The surface of the chaperone NapD from Burkholderiales that the binder covered was a face of beta strands and the loops beside them, where hydrophobic side chains lay among polar and charged ones. The binder was a helical miniprotein of 94 residues. Every gain, loss or neutral effect described here is a computational estimate, and the structures were likewise modelled rather than measured.

Target sequence: MTLPPTSGSSPPAELAPEIHIAGVLVHCRPAALARVERSVAALERAEPFQSSDDGKLVVVVESASSAGVVETIDAMRELPGVLDVSLVYQHAEPASSLEQEIDP

Starting binder sequence: DEEEEDRERRRRERREERKRLLQFIRDFLREFARVIFDFINGGGAPSAREAWNKMQRKFQESSGSSGDIQEILRRLRDDFEQILERFVEIFARR

The two are predicted to dock like this:
């Protein structure tokens, strides 16, 4: 068969990466909250949203992969003053449907 | 070379649509965090259903009737009560 090797098994329509967005809860010592917020804001994939004086911080993580979400969570667990990091919500949105116009 | 210009225009339009979708998702998560904080601090909606209705109304009014946004809202609605309960459990553990 000669539906040849650049064949339908090489679908350019799936070139766009997936988008993973996760809601994450960070618990830290209250005295460390400001430092933890700054450290989280410096992470490439993380944005702090809301915090409470008792050391709770809601963070949104965005990555092209679920592995990037996990790596970011693990980095937050290692920050000084952080007691716990829990993934509360994750949504994956494929962007591939927006890339279907391939055709020369 | 109008075909090449059309292809570039469509690529640019797709990138802009992706940016709008990502911004909608970020805005939704930001409001979600605010609702969760209000609920846990005792100042927000008294039930998960009321919290969801507030969010859904706010985002439907902002987004209009975009099909992509409605699909995202539908997926989030299916899990919203479980997500809210998980947030409450995690906050209550401390």
């Amino acid at each position: 068969m000669t539906l040849p090797p650049t064949s339908g098994s090489s679908p350019p329509a799936e070139l766009a990466p997936e988008i993973h967005i996760a809601g994450v809860l960070v618990h830290c010592r209250p005295a460390a909250l400001a430092r933890v917020e700054r450290s989280v804001a410096a992470l490439e994939r993380a944005e702090p949203f809301q915090s409470s004086d008792d050391g709770k911080l809601v963070v949104v993580v965005e990555s092209a992969s679920s592995a990037g979400v996990v790596e970011t969570i693990d980095a937050m667990r290692e920050l000084p003053g952080v007691l716990d990091v829990s993934l509360v919500y994750q949504h994956a949105e494929p962007a591939s449907s927006l890339e279907q116009e391939i055709d020369p | 070379d109008e075909e090449e210009e059309d292809r570039e225009r469509r690529r640019r339009e797709r990138r802009e649509e992706r940016k709008r979708l990502l911004q909608f998702i970020r805005d939704f998560l930001r409001e979600f965090a605010r609702v969760i904080f209000d609920f846990i601090n005792g100042g927000g909606a008294p039930s998960a259903r009321e919290a969801w209705n507030k969010m859904q109304r706010k985002f439907q009014e902002s987004s209009g009737s975009s099909g992509d946004i409605q699909e995202i809202l539908r997926r989030l609605r299916d899990d919203f009560e479980q997500i809210l309960e998980r947030f409450v459990e995690i906050f209550a553990r401390r």

Each mutant carried one change in the binder and was compared with the parent sequence, meaning the best design up to that point. The starting design had no reliably modelled position on the target.

The first mutant, R94Q, left predicted affinity about the same. It removed a positive side chain from the binder's C-terminal loop, but neither version docked convincingly enough for contacts to be read.

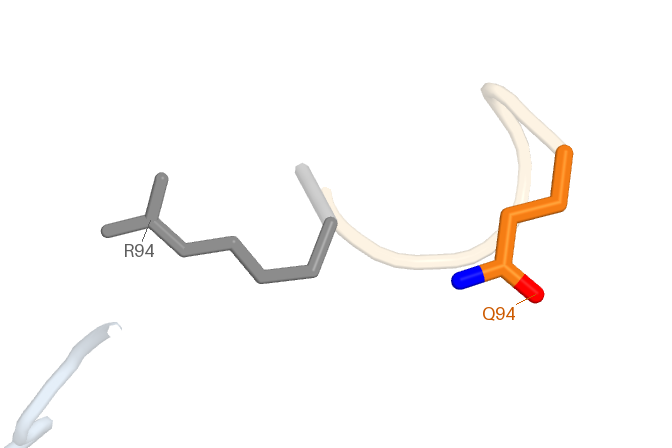
R94Q, with the old binder laid onto the new pose and no target residue near enough to draw; close-ups show the old side chain in gray, the new in orange and target residues in blue. Each close-up shows one of several predicted models, with close polar atoms joined by dashes; the text counts only contacts that most of the models share.

R86Q made no real difference to computed binding. This exchange of a charge for a neutral amide lay in the binder's third helix, and the placement on the target remained uncertain.

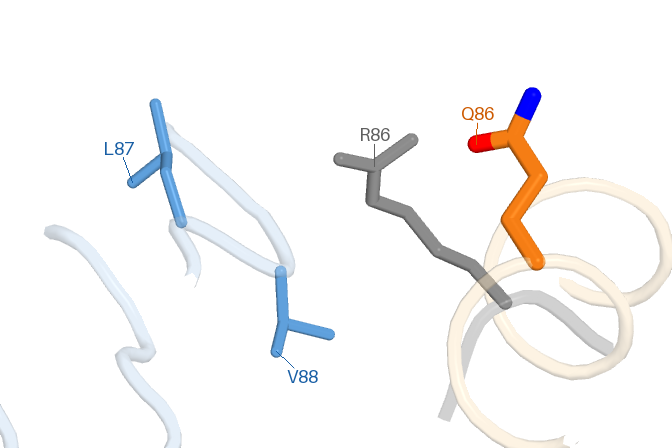
R86Q, shown with the target's Leu87 and Val88.

With R94S, the design ranked about level with the parent sequence. The short, polar serine formed no lasting contact with the target from the end of the chain.

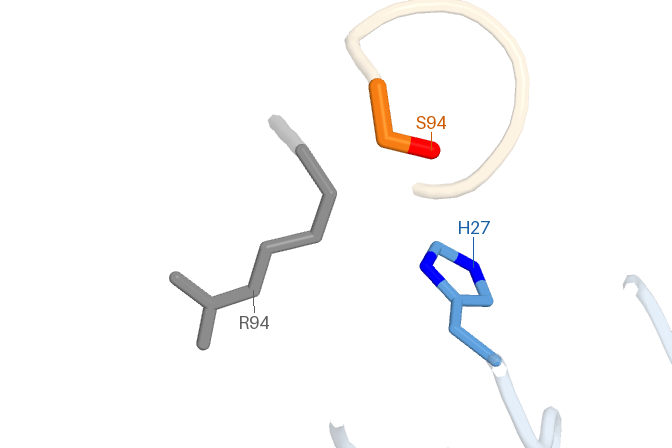
R94S and the target's His27, with the old binder laid onto the new pose.

F37L was neither favored nor disfavored by the calculation. It replaced an aromatic ring in the binder's first helix with a smaller hydrophobic group. Without a trustworthy pose for either design, this said little about what the position needed.

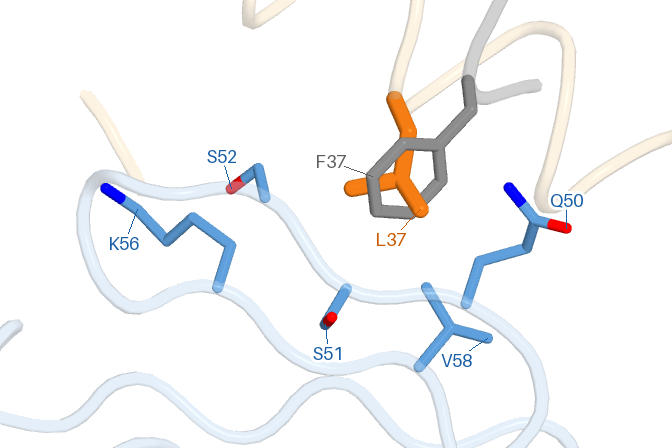
F37L, shown with the target's Gln50, Ser51, Ser52, Lys56 and Val58.

Predicted binding held steady with R94A. Like serine, alanine found no regular partner on the target. Arginine, glutamine, serine and alanine all ranked alike here, suggesting that this terminal side chain mattered little.

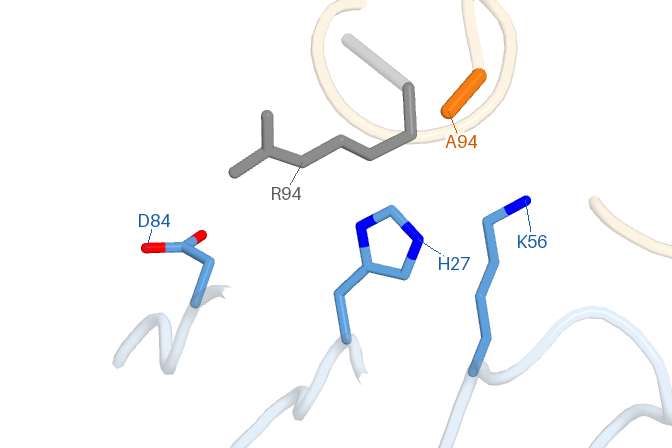
R94A, shown with the target's His27, Lys56 and Asp84.

R34E left the ranking essentially unchanged. Reversing this charge in the first helix did not settle the binder on the target, so no contact could be assigned to either residue.

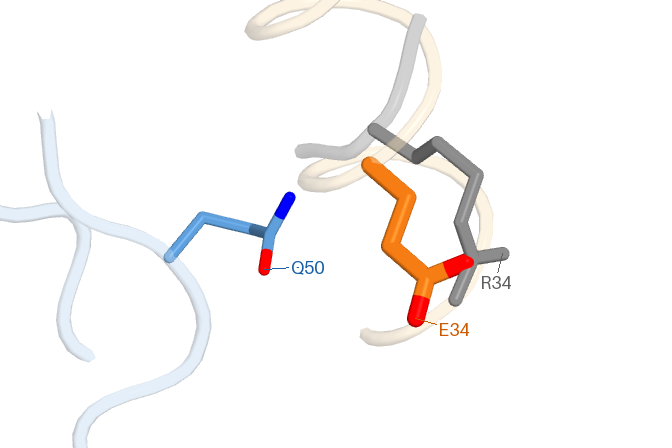
R34E, shown with the target's Gln50.

For R7K, computed binding stayed where it was. The change preserved a positive charge near the start of the first helix, and the lysine did not engage the target consistently.

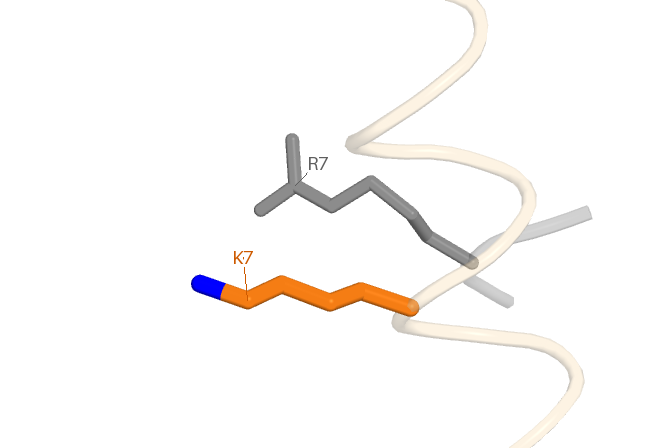
R7K, with the old binder laid onto the new pose and no target residue within drawing range.

L29Y produced a large increase in predicted affinity. With leucine at this first-helix position, the pose had been unresolved. The binder's new Tyr29 packed against the target's Ile21, Tyr89 and His91, with a backbone hydrogen bond to Tyr89 and a further hydrogen bond to His91. Tyrosine offers a broad ring tipped with a polar hydroxyl, and that combination probably suited this partly hydrophobic, partly polar patch well enough to anchor the helix. The mutant became the parent sequence.

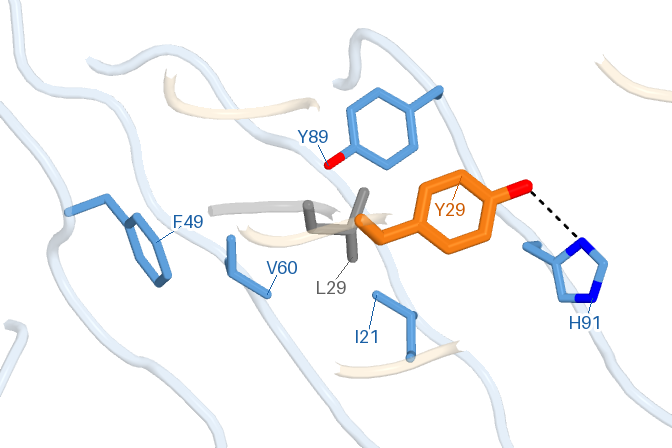
L29Y, shown with the target's Ile21, Phe49, Val60, Tyr89 and His91.

F87I ranked about the same as this new parent. In the third helix, the binder's Phe87 had rested on the target's Val88, and isoleucine kept that contact, which apparently did not require a ring. A salt bridge from the binder's Arg30 to the target's Glu62 disappeared without evident cost. Phenylalanine was retained.

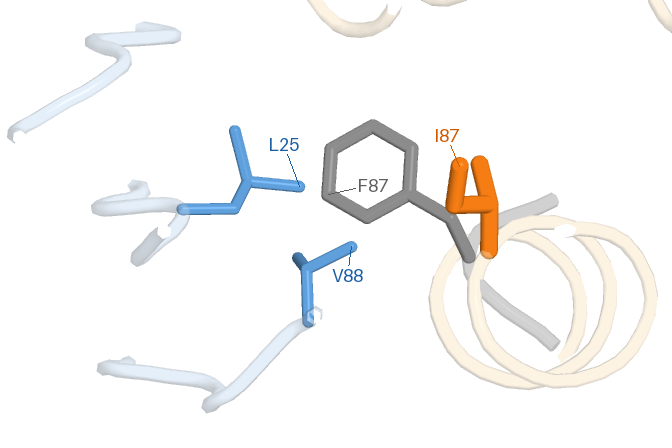
F87I, shown with the target's Leu25 and Val88.

The calculation was also indifferent to F91L. The binder's Phe91, further along the same helix, had packed against the target's Leu25, whereas leucine only grazed the target's Lys56. The binder's Ile36 also lost touch with the target's Tyr89. The contacts did not explain why these losses went unpenalized, and the change was not kept.

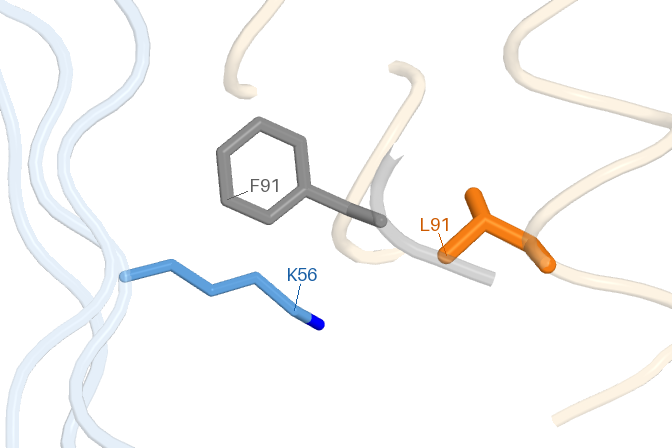
F91L and the target's Lys56, with the old binder laid onto the new pose.

Y29H weakened predicted binding. Histidine still lay against the target's Ile21, Tyr89 and His91, but the tyrosine's hydrogen bonds were gone and the pose shifted. The binder's Arg18 and Leu21 reached the target's Leu98, and Arg18 traded its hydrogen bond to the target's Pro94 backbone for a salt bridge with Glu99. The bridge between the binder's Arg30 and the target's Glu62 also broke. Since neither leucine nor the shorter histidine matched tyrosine, the site seemed to reward both ring packing and the reach to form hydrogen bonds. Tyr29 stayed.

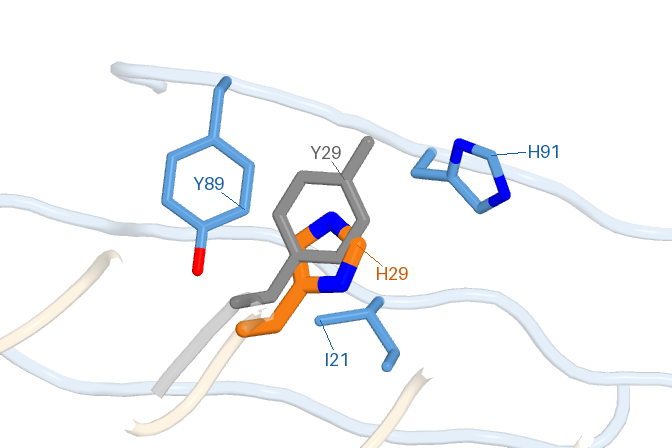
Y29H, shown with the target's Ile21, Tyr89 and His91.

Computed binding went up with E17H. The binder's Glu17, in the first helix, had no stable partner, and histidine only brushed the target's Leu98. However, the pose shifted so that the binder's Arg18, Leu21 and Leu22 all packed on Leu98, while Arg18 released the target's Pro94 backbone. Removing a negative charge may have eased the approach to the target's acidic C-terminal stretch, making the benefit mostly indirect. The change joined L29Y in the parent sequence.

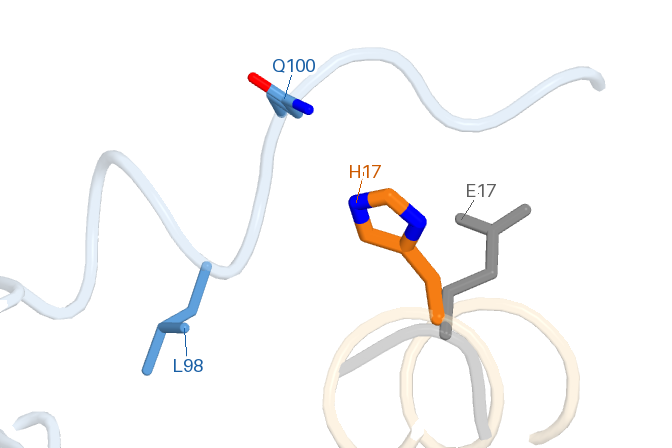
E17H with the target's Leu98 and Gln100, the old binder laid onto the new pose.

R74A was favored by the calculation. Neither arginine nor alanine at this third-helix position held a contact with the target, and the only difference noted elsewhere was that the binder's Leu21 left the target's Leu98. The contacts therefore did not explain the gain, although an effect within the binder was possible, since alanine is well suited to helices. This change was carried forward too.

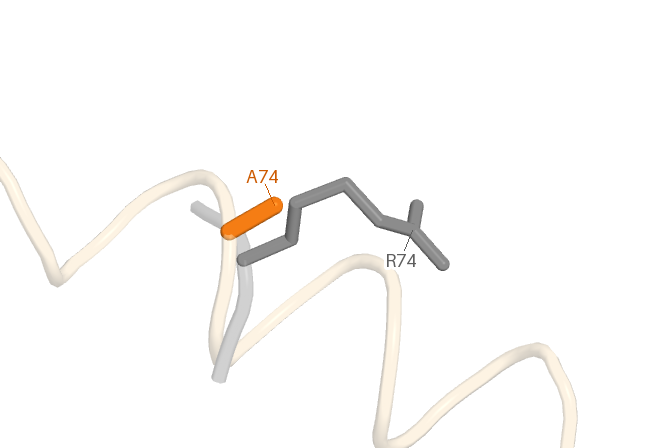
R74A, with no target residue close enough to be drawn.

R75K had no appreciable effect on predicted affinity. The binder's Arg75, also in the third helix, had formed a salt bridge with the target's Glu93, which lysine failed to maintain despite having the same charge. The bridge seemed to contribute little, as is often true of charge pairs exposed to water. The parent sequence kept arginine.

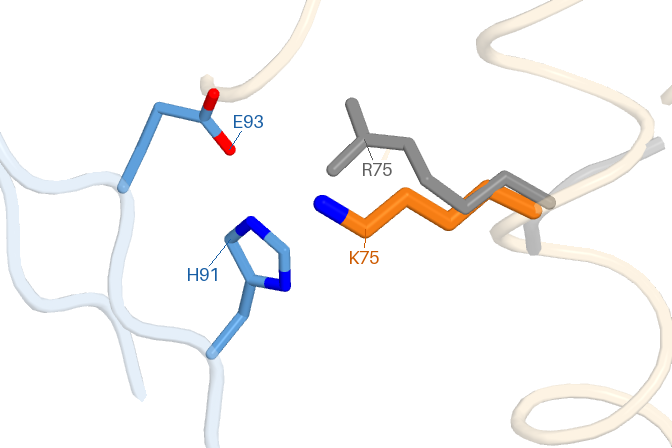
R75K, shown with the target's His91 and Glu93.

With I36L, computed binding went down sharply. The binder's Ile36, in the first helix, had packed on the target's Val88. Leucine touched both Val88 and Tyr89, but the binder's neighboring Phe37 lost contact with the target's Ser52. The two side chains have the same size and differ in where they branch, so the penalty may have reflected a poorer fit that disturbed the adjacent packing. Reaching another target residue was no guarantee of improvement, and the change was dropped.

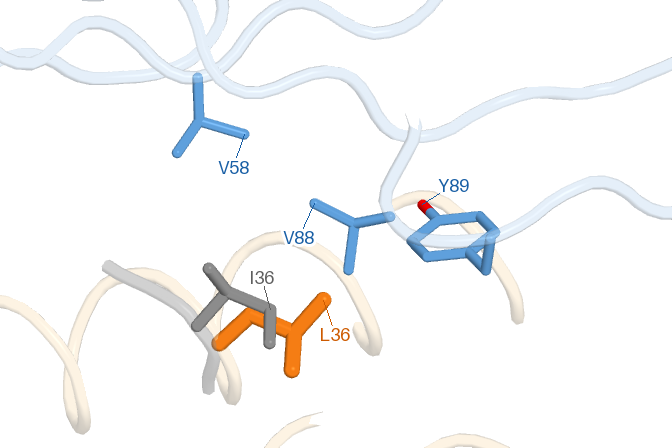
I36L, shown with the target's Val58, Val88 and Tyr89.

The same exchange in the third helix, I72L, ranked on a par with the parent sequence. Neither residue made a persistent target contact, which probably explained the tolerance. The binder's Leu21 regained the target's Leu98, while the binder's Ile83 slipped off the target's Val88. Isoleucine remained in place.

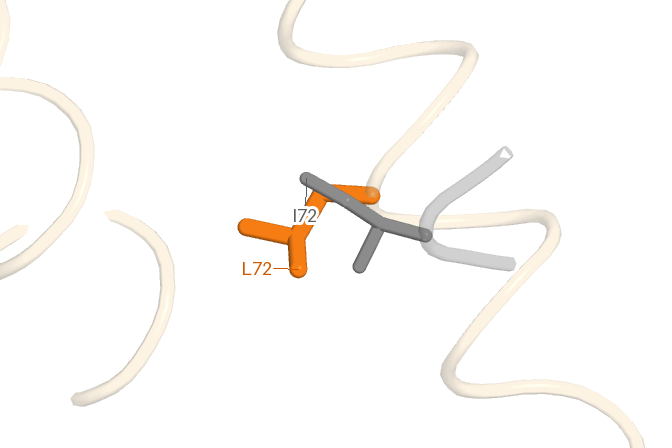
I72L, with no target residue near enough to appear.

F87I, now made in the parent sequence containing E17H and R74A, gave much weaker predicted binding. In this background the binder's Phe87 spanned the target's Leu25 and Val88, and isoleucine held only Val88. The binder's Ile40 also lost the target's Leu25, and its Ile83 lost Val88. New packing of the binder's Arg26 on the target's Ile21, and of its Arg86 on Val88, did not compensate. The earlier neutral result had come when the ring touched only Val88, so its length apparently became valuable once it also reached Leu25. Phe87 was kept.

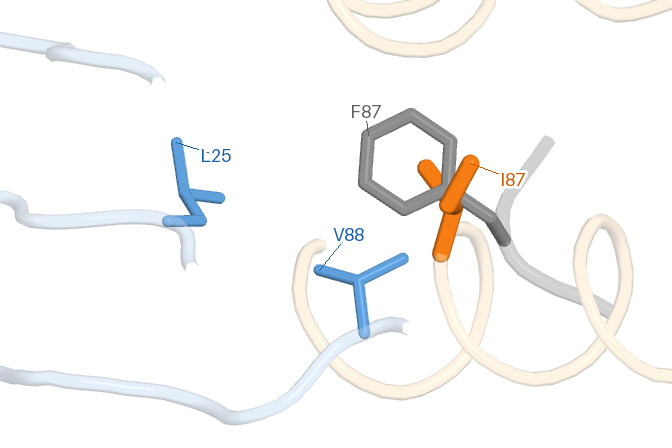
F87I, shown with the target's Leu25 and Val88.

R18Y neither raised nor lowered computed binding appreciably. From the first helix, the binder's Arg18 had packed on the target's Ala16 and donated hydrogen bonds to the backbone of Pro17 and Pro94. Tyrosine kept Ala16, added packing on the target's Ala95 and Leu98, and bonded to the Ala95 backbone instead. These loops seemed to accept either long side chain capable of hydrogen bonding, and the parent sequence was left as it was.

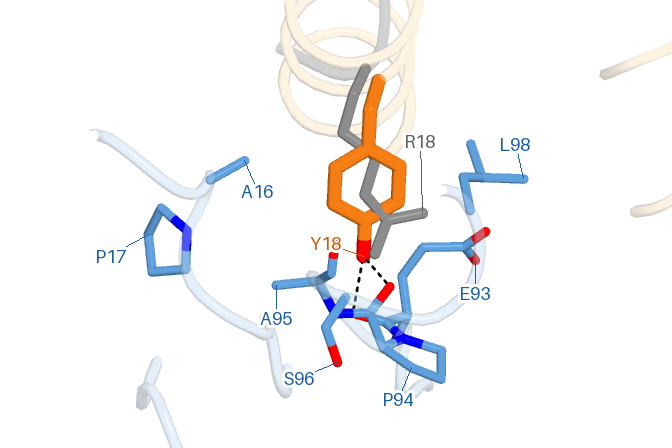
R18Y, shown with the target's Ala16, Pro17, Glu93, Pro94, Ala95, Ser96 and Leu98.

The best design overall combined L29Y, E17H and R74A. It ranked far better than the start, and its interface was modelled with confidence.

Final binder sequence: DEEEEDRERRRRERREHRKRLLQFIRDFYREFARVIFDFINGGGAPSAREAWNKMQRKFQESSGSSGDIQEILARLRDDFEQILERFVEIFARR

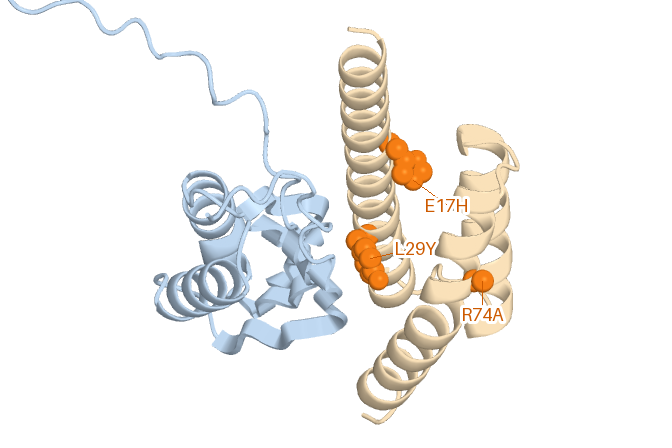
The whole final complex, with the target in pale blue, the binder in pale orange and the side chains that differ from the start as orange spheres.

Taken together, the predictions favored a binder that covered the target's strands with closely fitted hydrophobic side chains from its first and third helices. They called most clearly for tyrosine at binder position 29, packing and hydrogen bonding in the target patch formed by Ile21, Tyr89 and His91. They also favored the beta-branched Ile36 against the target's Val88, and the aromatic Phe87 across the target's Leu25 and Val88. In the final model, the binder's Phe32, Ile40 and Ile83 extended this packing, its Ala33 and Arg34 covered the target's Phe49, and its Phe37 lay over the target's Gln50 to Ser52 and Val58.

Around that core, the modelled binder met acidic target residues with arginines: Arg11 with Glu99, Arg26 with Glu62, Arg30 with Glu47 and Glu62, and Arg75 with Glu93. Individual bridges could be dispensable, as that of Arg75 was. Binder position 18 accepted arginine or tyrosine against the target's loops, and the calculation preferred histidine to glutamate at 17 and alanine to arginine at 74, probably for indirect reasons. The predictions argued against leucine or histidine at binder position 29, leucine at 36, and isoleucine at 87 once the ring there reached the target's Leu25.